# Reading a nanobody interface on Pontimonas thioredoxin

The target is a thioredoxin from Pontimonas, possibly a single domain of the full protein, and the binder is a nanobody (VHH).

Target sequence: MPVTITLIGKPGCHLCDDARAVIAEVADDALDVEFDEVSLDDNPLWSELYGELIPVVLVNGKELAHWRVDKKELSHAVNTALAEAS

Starting nanobody: QVQLVESGGGLVQTGDSLRLSCAASGRIEDLNIMGWFRQAPGKERELVAAILLIYGATYYADFAKGRFTISRDNAKNMLYLRMSSLKPEDTAVYYCAALRLLYGSRGSHPEIYWGQGTQVTVSS

Modelled complex:
């Protein structure tokens, strides 16, 4: 059962670009990992959060980090989730 | 799946304080973000404040900064908005809202829930 890494963010967001790079490195090192992005652009009432709270990085729906994500921390969360999957 | 019920609204005077409450029930364990929105007569609904539920990071609209505080009581499944130094411009229906991130093989997307709102009226 794959582990899902989710980024809540938007295109053109510099911090989101940094987070994507870290996620790509972690996903490259593991099997059964998926990466999805969710944009709040489709939800205009929530759109003001982009500059203040996002990007948000989640592993299997559980928030790991906001704004910036550490590679070692993300790798640990992903590996823990993979070990728990049955 | 998620029910949100606001309370604490009412008629107050300029300069008063008021605390709004939102009771969350149902499948609430995996909500990601909660927030308060408001809609004044003749205006569009706007974000007031939001909170990421895991780490507690908060956002405030410019008009709310320094006057309003969003907070959460996990044990009671309550979201609060403490409003101080209220002005007639704050008169609106205030809505509690929540966001759950759905994820899986079909992709990730937000699911959004709304309360029915509570009226706040600030007289001059």
């Amino acid at each position: 059962m794959p582990v899902t890494i989710t980024l809540i963010g938007k295109p053109g967001c510099h911090l989101c670009d940094d987070a994507r790079a870290v996620i790509a490195e972690v996903a490259d090192d593991a099997l059964d990992v998926e990466f999805d992005e969710v944009s709040l652009d489709d939800n205009p009432l929530w759109s003001e959060l982009y500059g203040e709270l996002i990007p948000v990085v989640l592993v299997n729906g559980k928030e790991l980090a906001h704004w910036r994500v550490d590679k070692k921390e993300l790798s640990h969360a992903v590996n823990t989730a993979l070990a728990e999957a049955s | 799946q998620v029910q949100l019920v606001e309370s604490g609204g009412g008629l107050v005077q300029t300069g008063d304080s008021l605390r709004l409450s939102c009771a969350a029930s149902g499948r609430i364990e995996d909500l990601n973000i909660m927030g308060w929105f408001r809609q004044a007569p003749g205006k569009e609904r706007e974000l007031v404040a939001a909170i990421l539920l895991i780490y507690g990071a908060t956002y405030y609209a410019d008009f709310a900064k320094g006057r309003f505080t969003i907070s959460r009581d996990n044990a009671k499944n309550m979201l609060y908005l403490r409003m101080s130094s209220l002005k007639p411009e704050d008169t609106a229906v205030y809505y509690c809202a929540a966001l759950r991130l759905l994820y899986g093989s079909r992709g990730s997307h937000p699911e959004i829930y709304w309360g029915q709102g509570t009226q706040v009226t600030v007289s001059s």

The site on the target combines a helical stretch (including L45, W46, E48, L49, Y50 and L53), strands (including T4, T6, D36, V38, V56, L58 and K62 through H66) and the loop residues N60 and G61. Numbering runs sequentially along each chain, not by an antibody scheme.

All structures here, and all verdicts on whether binding rises, falls or holds, come from computation rather than measurement. Each design mutates the current lead, meaning the best nanobody so far, and is compared with it.

## 1. Y59V

If Y59V were made, binding would probably be about the same, so the starting nanobody remains the lead. In CDR2, Y59 hydrogen-bonds to target E48 and rests against E48, L49, E52 and L53. Valine reaches only L53. New contacts elsewhere, such as binder L47 against target E48, may offset the loss.

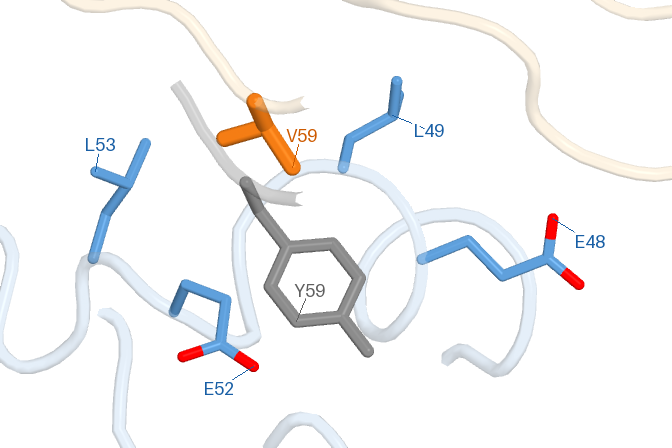
Y59V beside target E48, L49, E52 and L53, with the old side chain gray, the new one orange and target residues blue. Dashes in these pictures mark polar contacts in a single prediction; the discussion ignores those that don't recur across predictions.

## 2. G104Y

After G104Y, predicted affinity is far lower. This CDR3 glycine only grazes target E34 and D36, and the variant cannot be placed reliably on the target. The loop may need glycine's flexibility or lack room for a ring, but there are no contacts to confirm either idea.

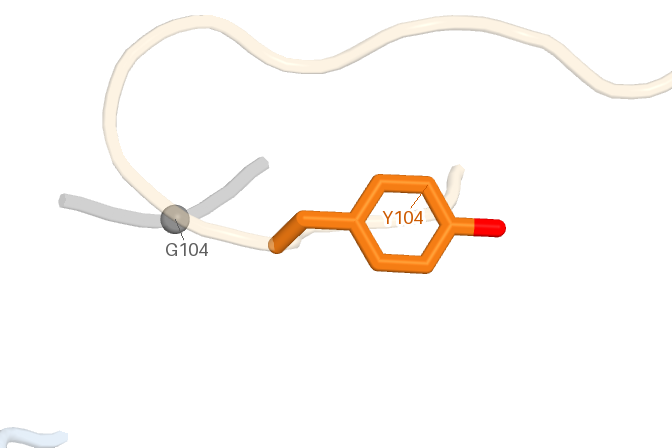
G104Y, with no target residue near enough to be drawn.

## 3. L101I

The L101I variant's affinity probably rises far above the current lead's, and the mutation is carried forward. This CDR3 side chain keeps target V38 and L58 while exchanging T6 for I8. Isoleucine branches closer to the backbone and plausibly fits this hydrophobic strand surface better, even though binder Y55 loses its hydrogen bond to the target L64 backbone.

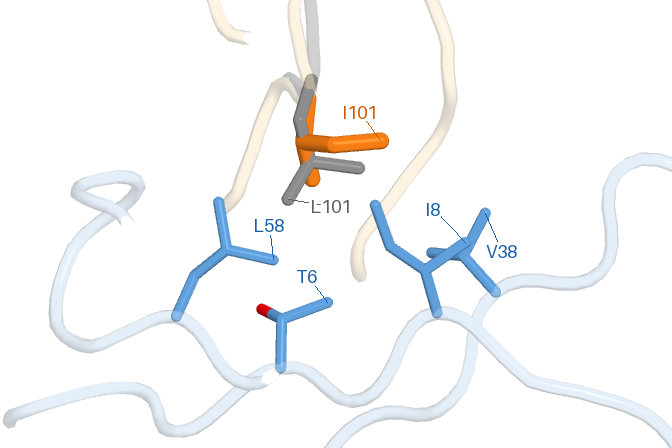
L101I among target T6, I8, V38 and L58.

## 4. L52V+I54R+L99S

Set against the current lead, L52V+I54R+L99S is predicted to be a much weaker binder. In CDR2, position 52 gives up target L53, V56, E63 and H66 for L49 alone, while position 54 trades packing against K62 and E63 for a hydrogen bond to the E63 backbone. In CDR3, S99 stays against target W46 and hydrogen-bonds to it. The new bonds apparently cannot replace the lost packing, though no single mutation can be blamed.

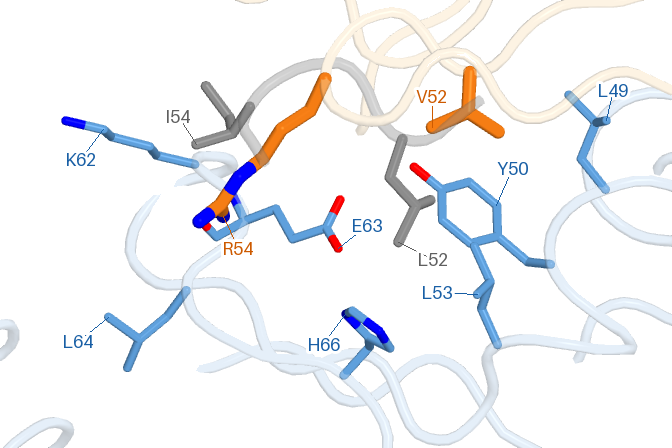
L52V and I54R with target L49, Y50, L53, K62, E63, L64 and H66.

## 5. Y55R+Y59F+G104D

Making Y55R+Y59F+G104D would probably compromise binding. R55 keeps target E63 and L64, adding a hydrogen bond to the L64 backbone and a salt bridge to E73. F59, lacking the hydroxyl, loses target E48 as well as L49, and D104 finds no lasting partner. Binder Y103 also loses target N60. A new salt bridge does not guarantee a net gain.

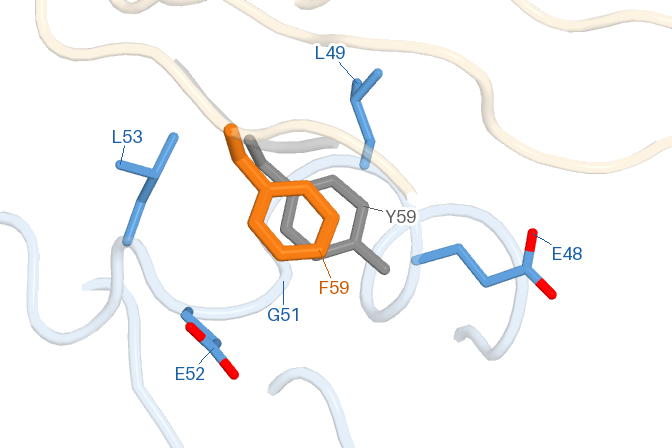
Y59F near target E48, L49, G51, E52 and L53.

## 6. L52I

With L52I, computed affinity is much lower. Leucine spans target L53, V56, E63 and H66, whereas isoleucine retains only L53. The two are isomers, so shape is the likely cause: branching near the backbone, which valine shares, seems to cost this position its reach.

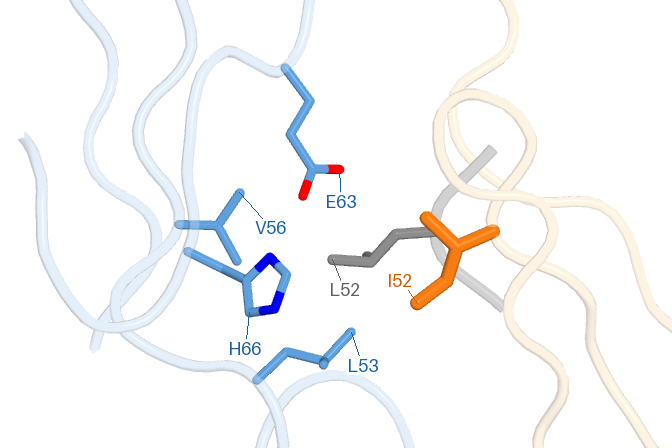
L52I beside target L53, V56, E63 and H66.

## 7. Y55F+R106G+P110L

The Y55F+R106G+P110L variant's affinity probably climbs above the current lead's, and all three mutations are kept. F55 meets target E63 and L64 just as tyrosine does. In CDR3, neither residue at 106 holds a persistent contact, and L110 keeps target L40 but drops proline's contact with V38. These contacts do not explain the gain, and the credit belongs to the set.

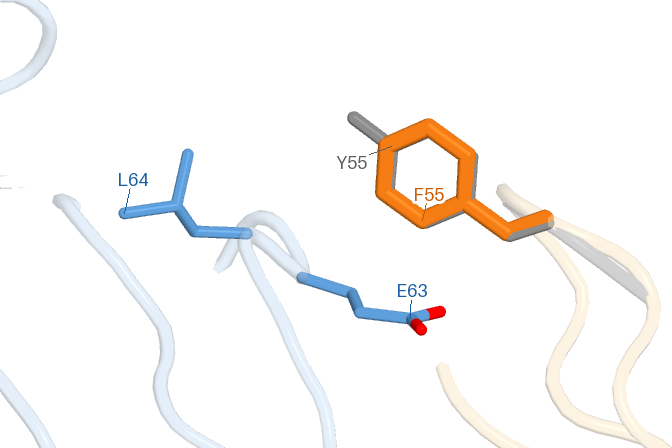
Y55F against target E63 and L64.

## 8. A50L

Compared with the current lead, A50L is expected to bind far more weakly. The CDR2 alanine just brushes target L49 and L53, while leucine presses against both and against W46. Despite these added contacts, the larger side chain may crowd a space that suits a methyl group.

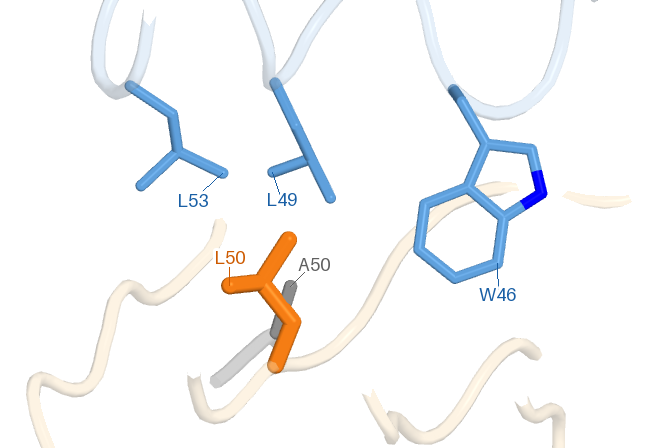
A50L facing target W46, L49 and L53.

## 9. I33F+Y103E+S108R

If I33F+Y103E+S108R were made, binding would probably be badly compromised. In the lead, CDR1's I33 lightly touches target W46 and L49. In CDR3, Y103 lies against target T4, N60 and G61, and S108 hydrogen-bonds to T6 and D36. The variant has no trustworthy modelled position, so the effects of added bulk and charge cannot be separated.

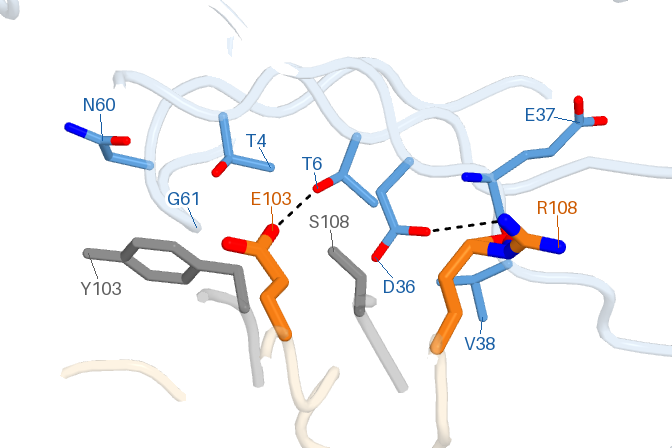
S108R and Y103E with target T4, T6, D36, E37, V38, N60 and G61.

## 10. Y103E

After Y103E alone, predicted affinity is far lower. Glutamate still meets target T4 and N60, but its hydrogen bond goes to the backbone of G61 instead of N60, and binder I54 loses target K62. With so much contact retained, the likelier problem is placing a negative charge against these uncharged residues.

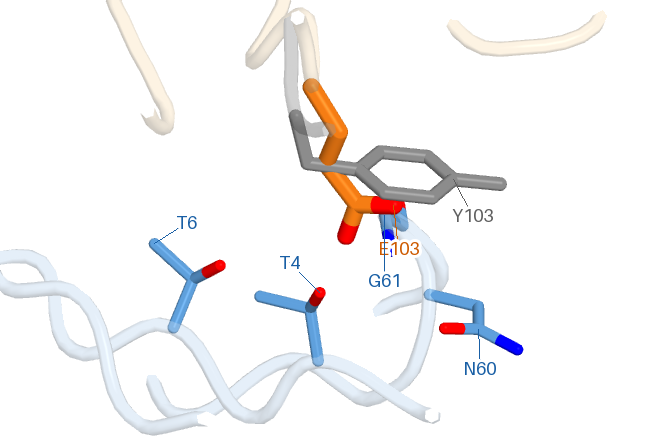
Y103E near target T4, T6, N60 and G61.

## 11. I33M+A98Y+L99I

The I33M+A98Y+L99I variant's affinity probably sinks far below the current lead's. All three positions border target W46 in the lead, I33 and A98 loosely and L99 more closely. No dependable complex emerges for the variant. Crowding around the tryptophan is possible, but the cause is unresolved.

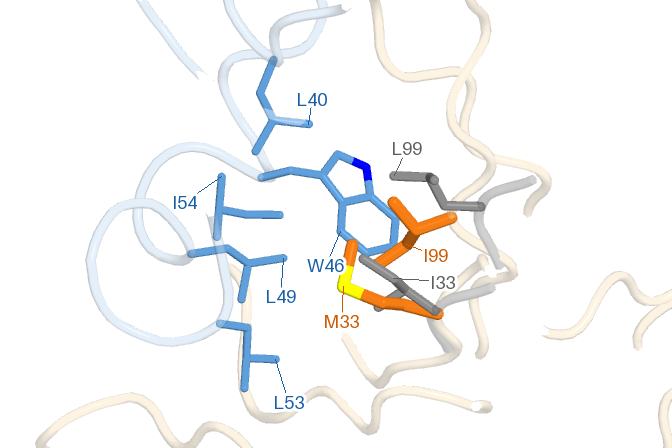
I33M and L99I, with the variant laid onto the earlier design's pose, near target L40, W46, L49, L53 and I54.

## 12. L99V

Set against the current lead, L99V is a much weaker binder in the prediction. Leucine rests on target W46, while the shorter valine loses it and only skims L49. Binder Y59 also parts from target E48. Shortening this side chain may therefore unsettle the fit along the helix.

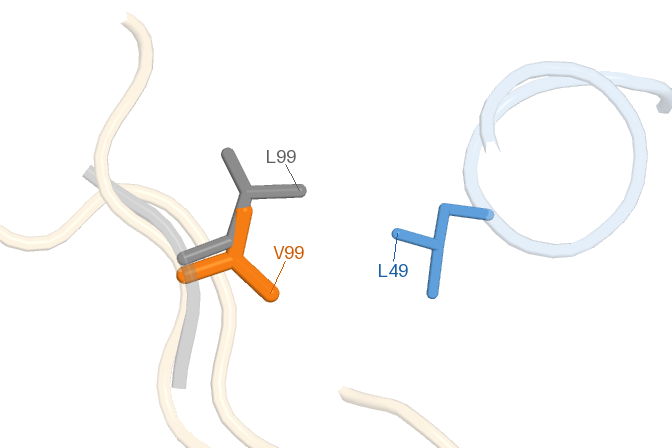
L99V near target L49, with the old binder laid onto the new pose.

## 13. I112S

Introducing I112S would probably leave binding essentially untouched, and it is not adopted. This CDR3 isoleucine leans on target N43 and W46, and serine hydrogen-bonds to both instead. Each partner has a polar group to offer, which may explain the even trade.

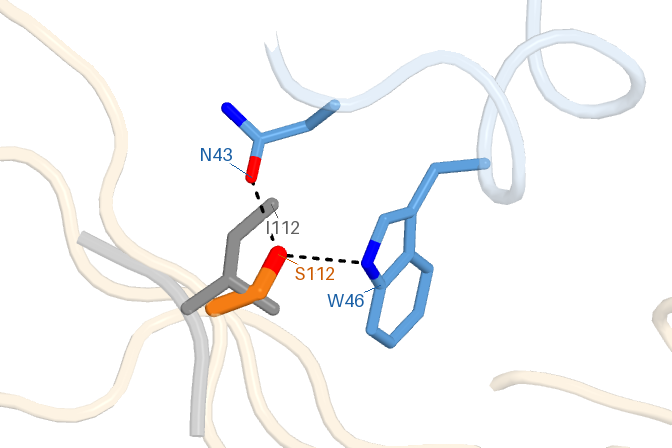
I112S beside target N43 and W46.

## 14. A57I

After A57I, predicted affinity is higher, and this design becomes the lead. The CDR2 alanine scarcely reaches target L53 and H66, whereas isoleucine settles against both, apparently filling spare room. Other modelled contacts differ in this lead too: binder F55 covers more of the target, and binder I101 and L110 both meet target W46.

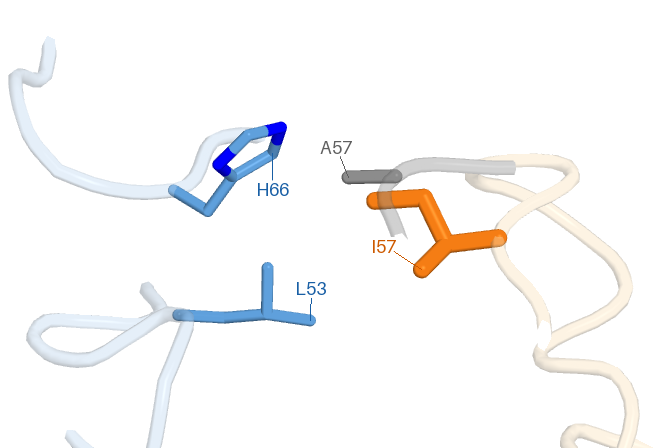
A57I against target L53 and H66.

## 15. N32T

The N32T variant's affinity probably falls below the current lead's. In CDR1, N32 hydrogen-bonds to target E63 and the backbone of G61. Threonine makes neither bond and touches target L58 instead, and the nanobody shifts on the target. The longer amide seems to help fix the binder's position.

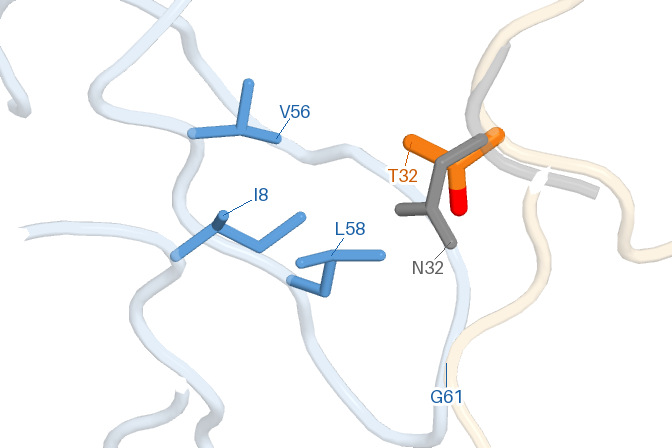
N32T near target I8, V56, L58 and G61, with the old binder laid onto the new pose.

## 16. F55H

Relative to the current lead, F55H is predicted to bind far more weakly. F55 covers target L53, V56 and E63 through H66, but histidine keeps only E63. Binder N32 also loses target E63, and binder I57 loses H66. A smaller, more polar ring appears to suit this largely hydrophobic patch poorly.

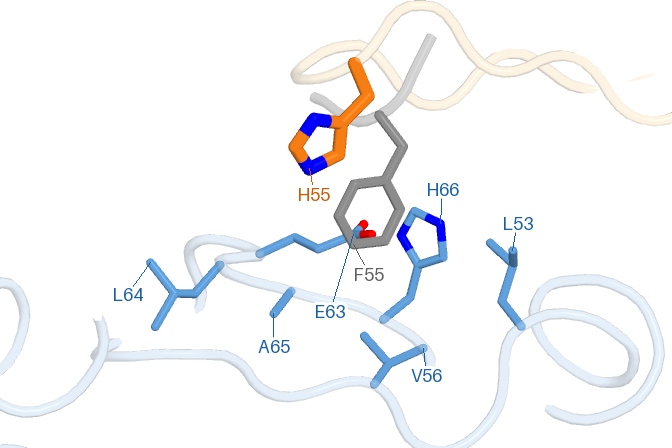
F55H with target L53, V56, E63, L64, A65 and H66.

## 17. I54R

If I54R were made alone, binding would probably suffer greatly. Isoleucine lies against target K62 and E63. Arginine keeps E63 and hydrogen-bonds to its backbone, but forms no salt bridge, loses K62 and shifts the binder. Charged target residues also offer hydrocarbon stems, which isoleucine may exploit, while arginine brings a like charge toward K62.

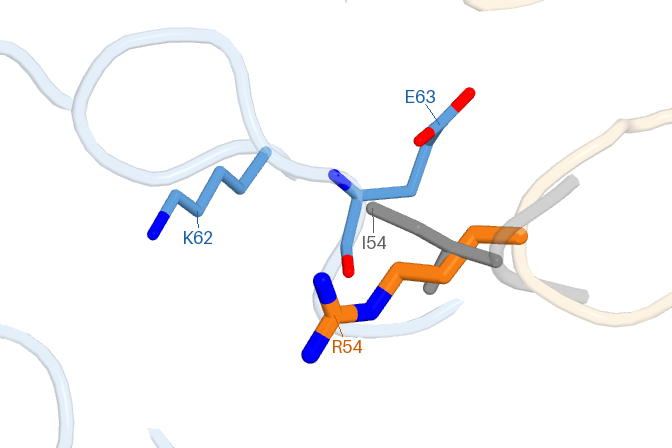
I54R beside target K62 and E63.

## 18. I101T+Y103N+L110I

After I101T+Y103N+L110I, modelled affinity is far lower. Position 101 goes from touching target W46, Y50, L58 and G61 to L58 alone. N103 exchanges target T4, N60 and G61 for a hydrogen bond to T6, and I110 leaves target L45 and W46 for V38. The binder shifts, and lost hydrophobic contact is a plausible cause, though the mutations cannot be judged individually.

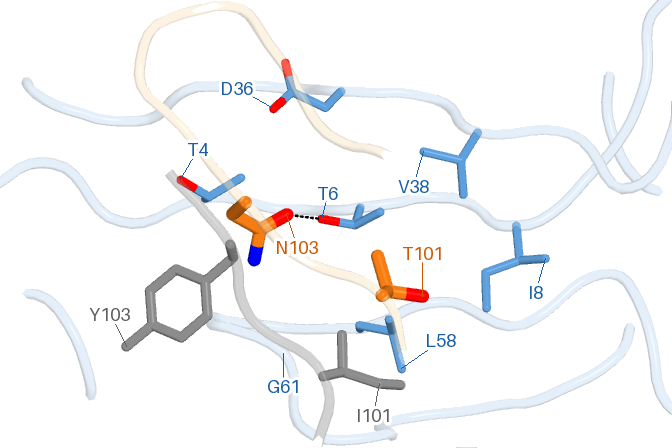
I101T and Y103N with target T4, T6, I8, D36, V38, L58 and G61.

## 19. Y103S

The Y103S variant's affinity probably stays level with the current lead's, so the lead is unchanged. Serine keeps target T4 but loses N60 and G61. The ring thus looks dispensable in this lead, which supports charge as the trouble with Y103E, although that design used an earlier lead.

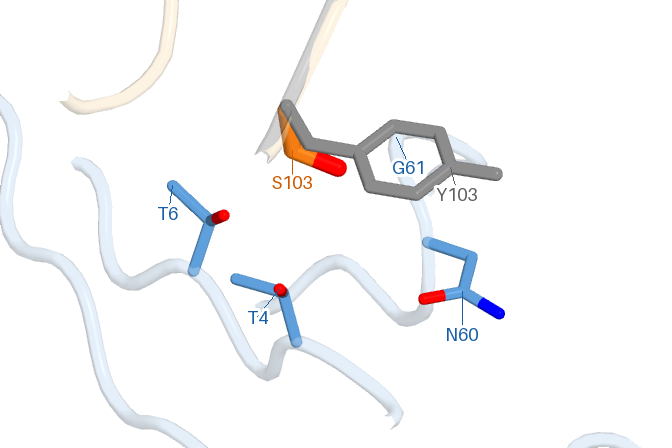
Y103S near target T4, T6, N60 and G61.

## The final design

The best overall is design 14, carrying Y55F+A57I+L101I+R106G+P110L. It is predicted to bind far better than the starting nanobody, with a confidently modelled interface.

Final sequence: QVQLVESGGGLVQTGDSLRLSCAASGRIEDLNIMGWFRQAPGKERELVAAILLIFGITYYADFAKGRFTISRDNAKNMLYLRMSSLKPEDTAVYYCAALRILYGSGGSHLEIYWGQGTQVTVSS

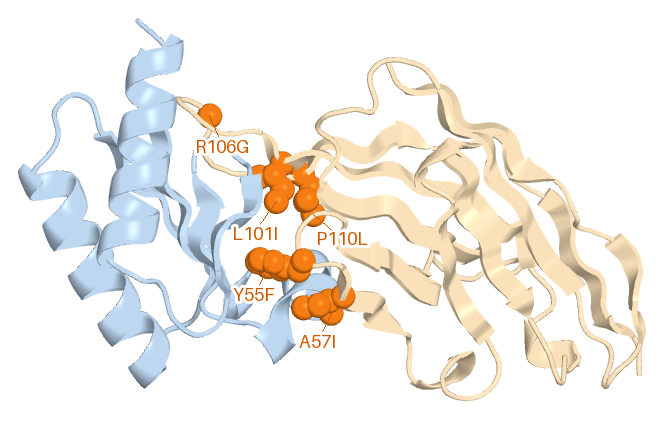
The final complex, with the target pale blue, the binder pale orange and side chains that differ from the start as orange spheres.

## What this target wants from a binder

The predictions favor hydrophobic side chains of the right shape. In CDR2, that means leucine at 52, isoleucine at 54 against target K62 and E63, phenylalanine at 55 across target L53, V56 and E63 through H66, and isoleucine at 57 against target L53 and H66. In CDR3, they favor leucine at 99 and isoleucine at 101, the latter meeting target W46, Y50, L58 and G61. Binder L110 adds contact with target L45 and W46, though its own benefit is never isolated.

Among polar residues, the predictions favor keeping binder N32 for its bonds to target G61 and E63. Binder S108 bonds to target T6 and D36 but is never mutated alone. Binder positions 59, 103 and 112 appear more forgiving, accepting valine, serine and serine respectively.

The predictions argue against bulk at binder positions 50 and 104, branching near the backbone at 52 and 99, threonine at 32, arginine at 54, histidine at 55 and glutamate at 103. Across this site, they favor a close fit over simply adding contacts or hydrogen bonds.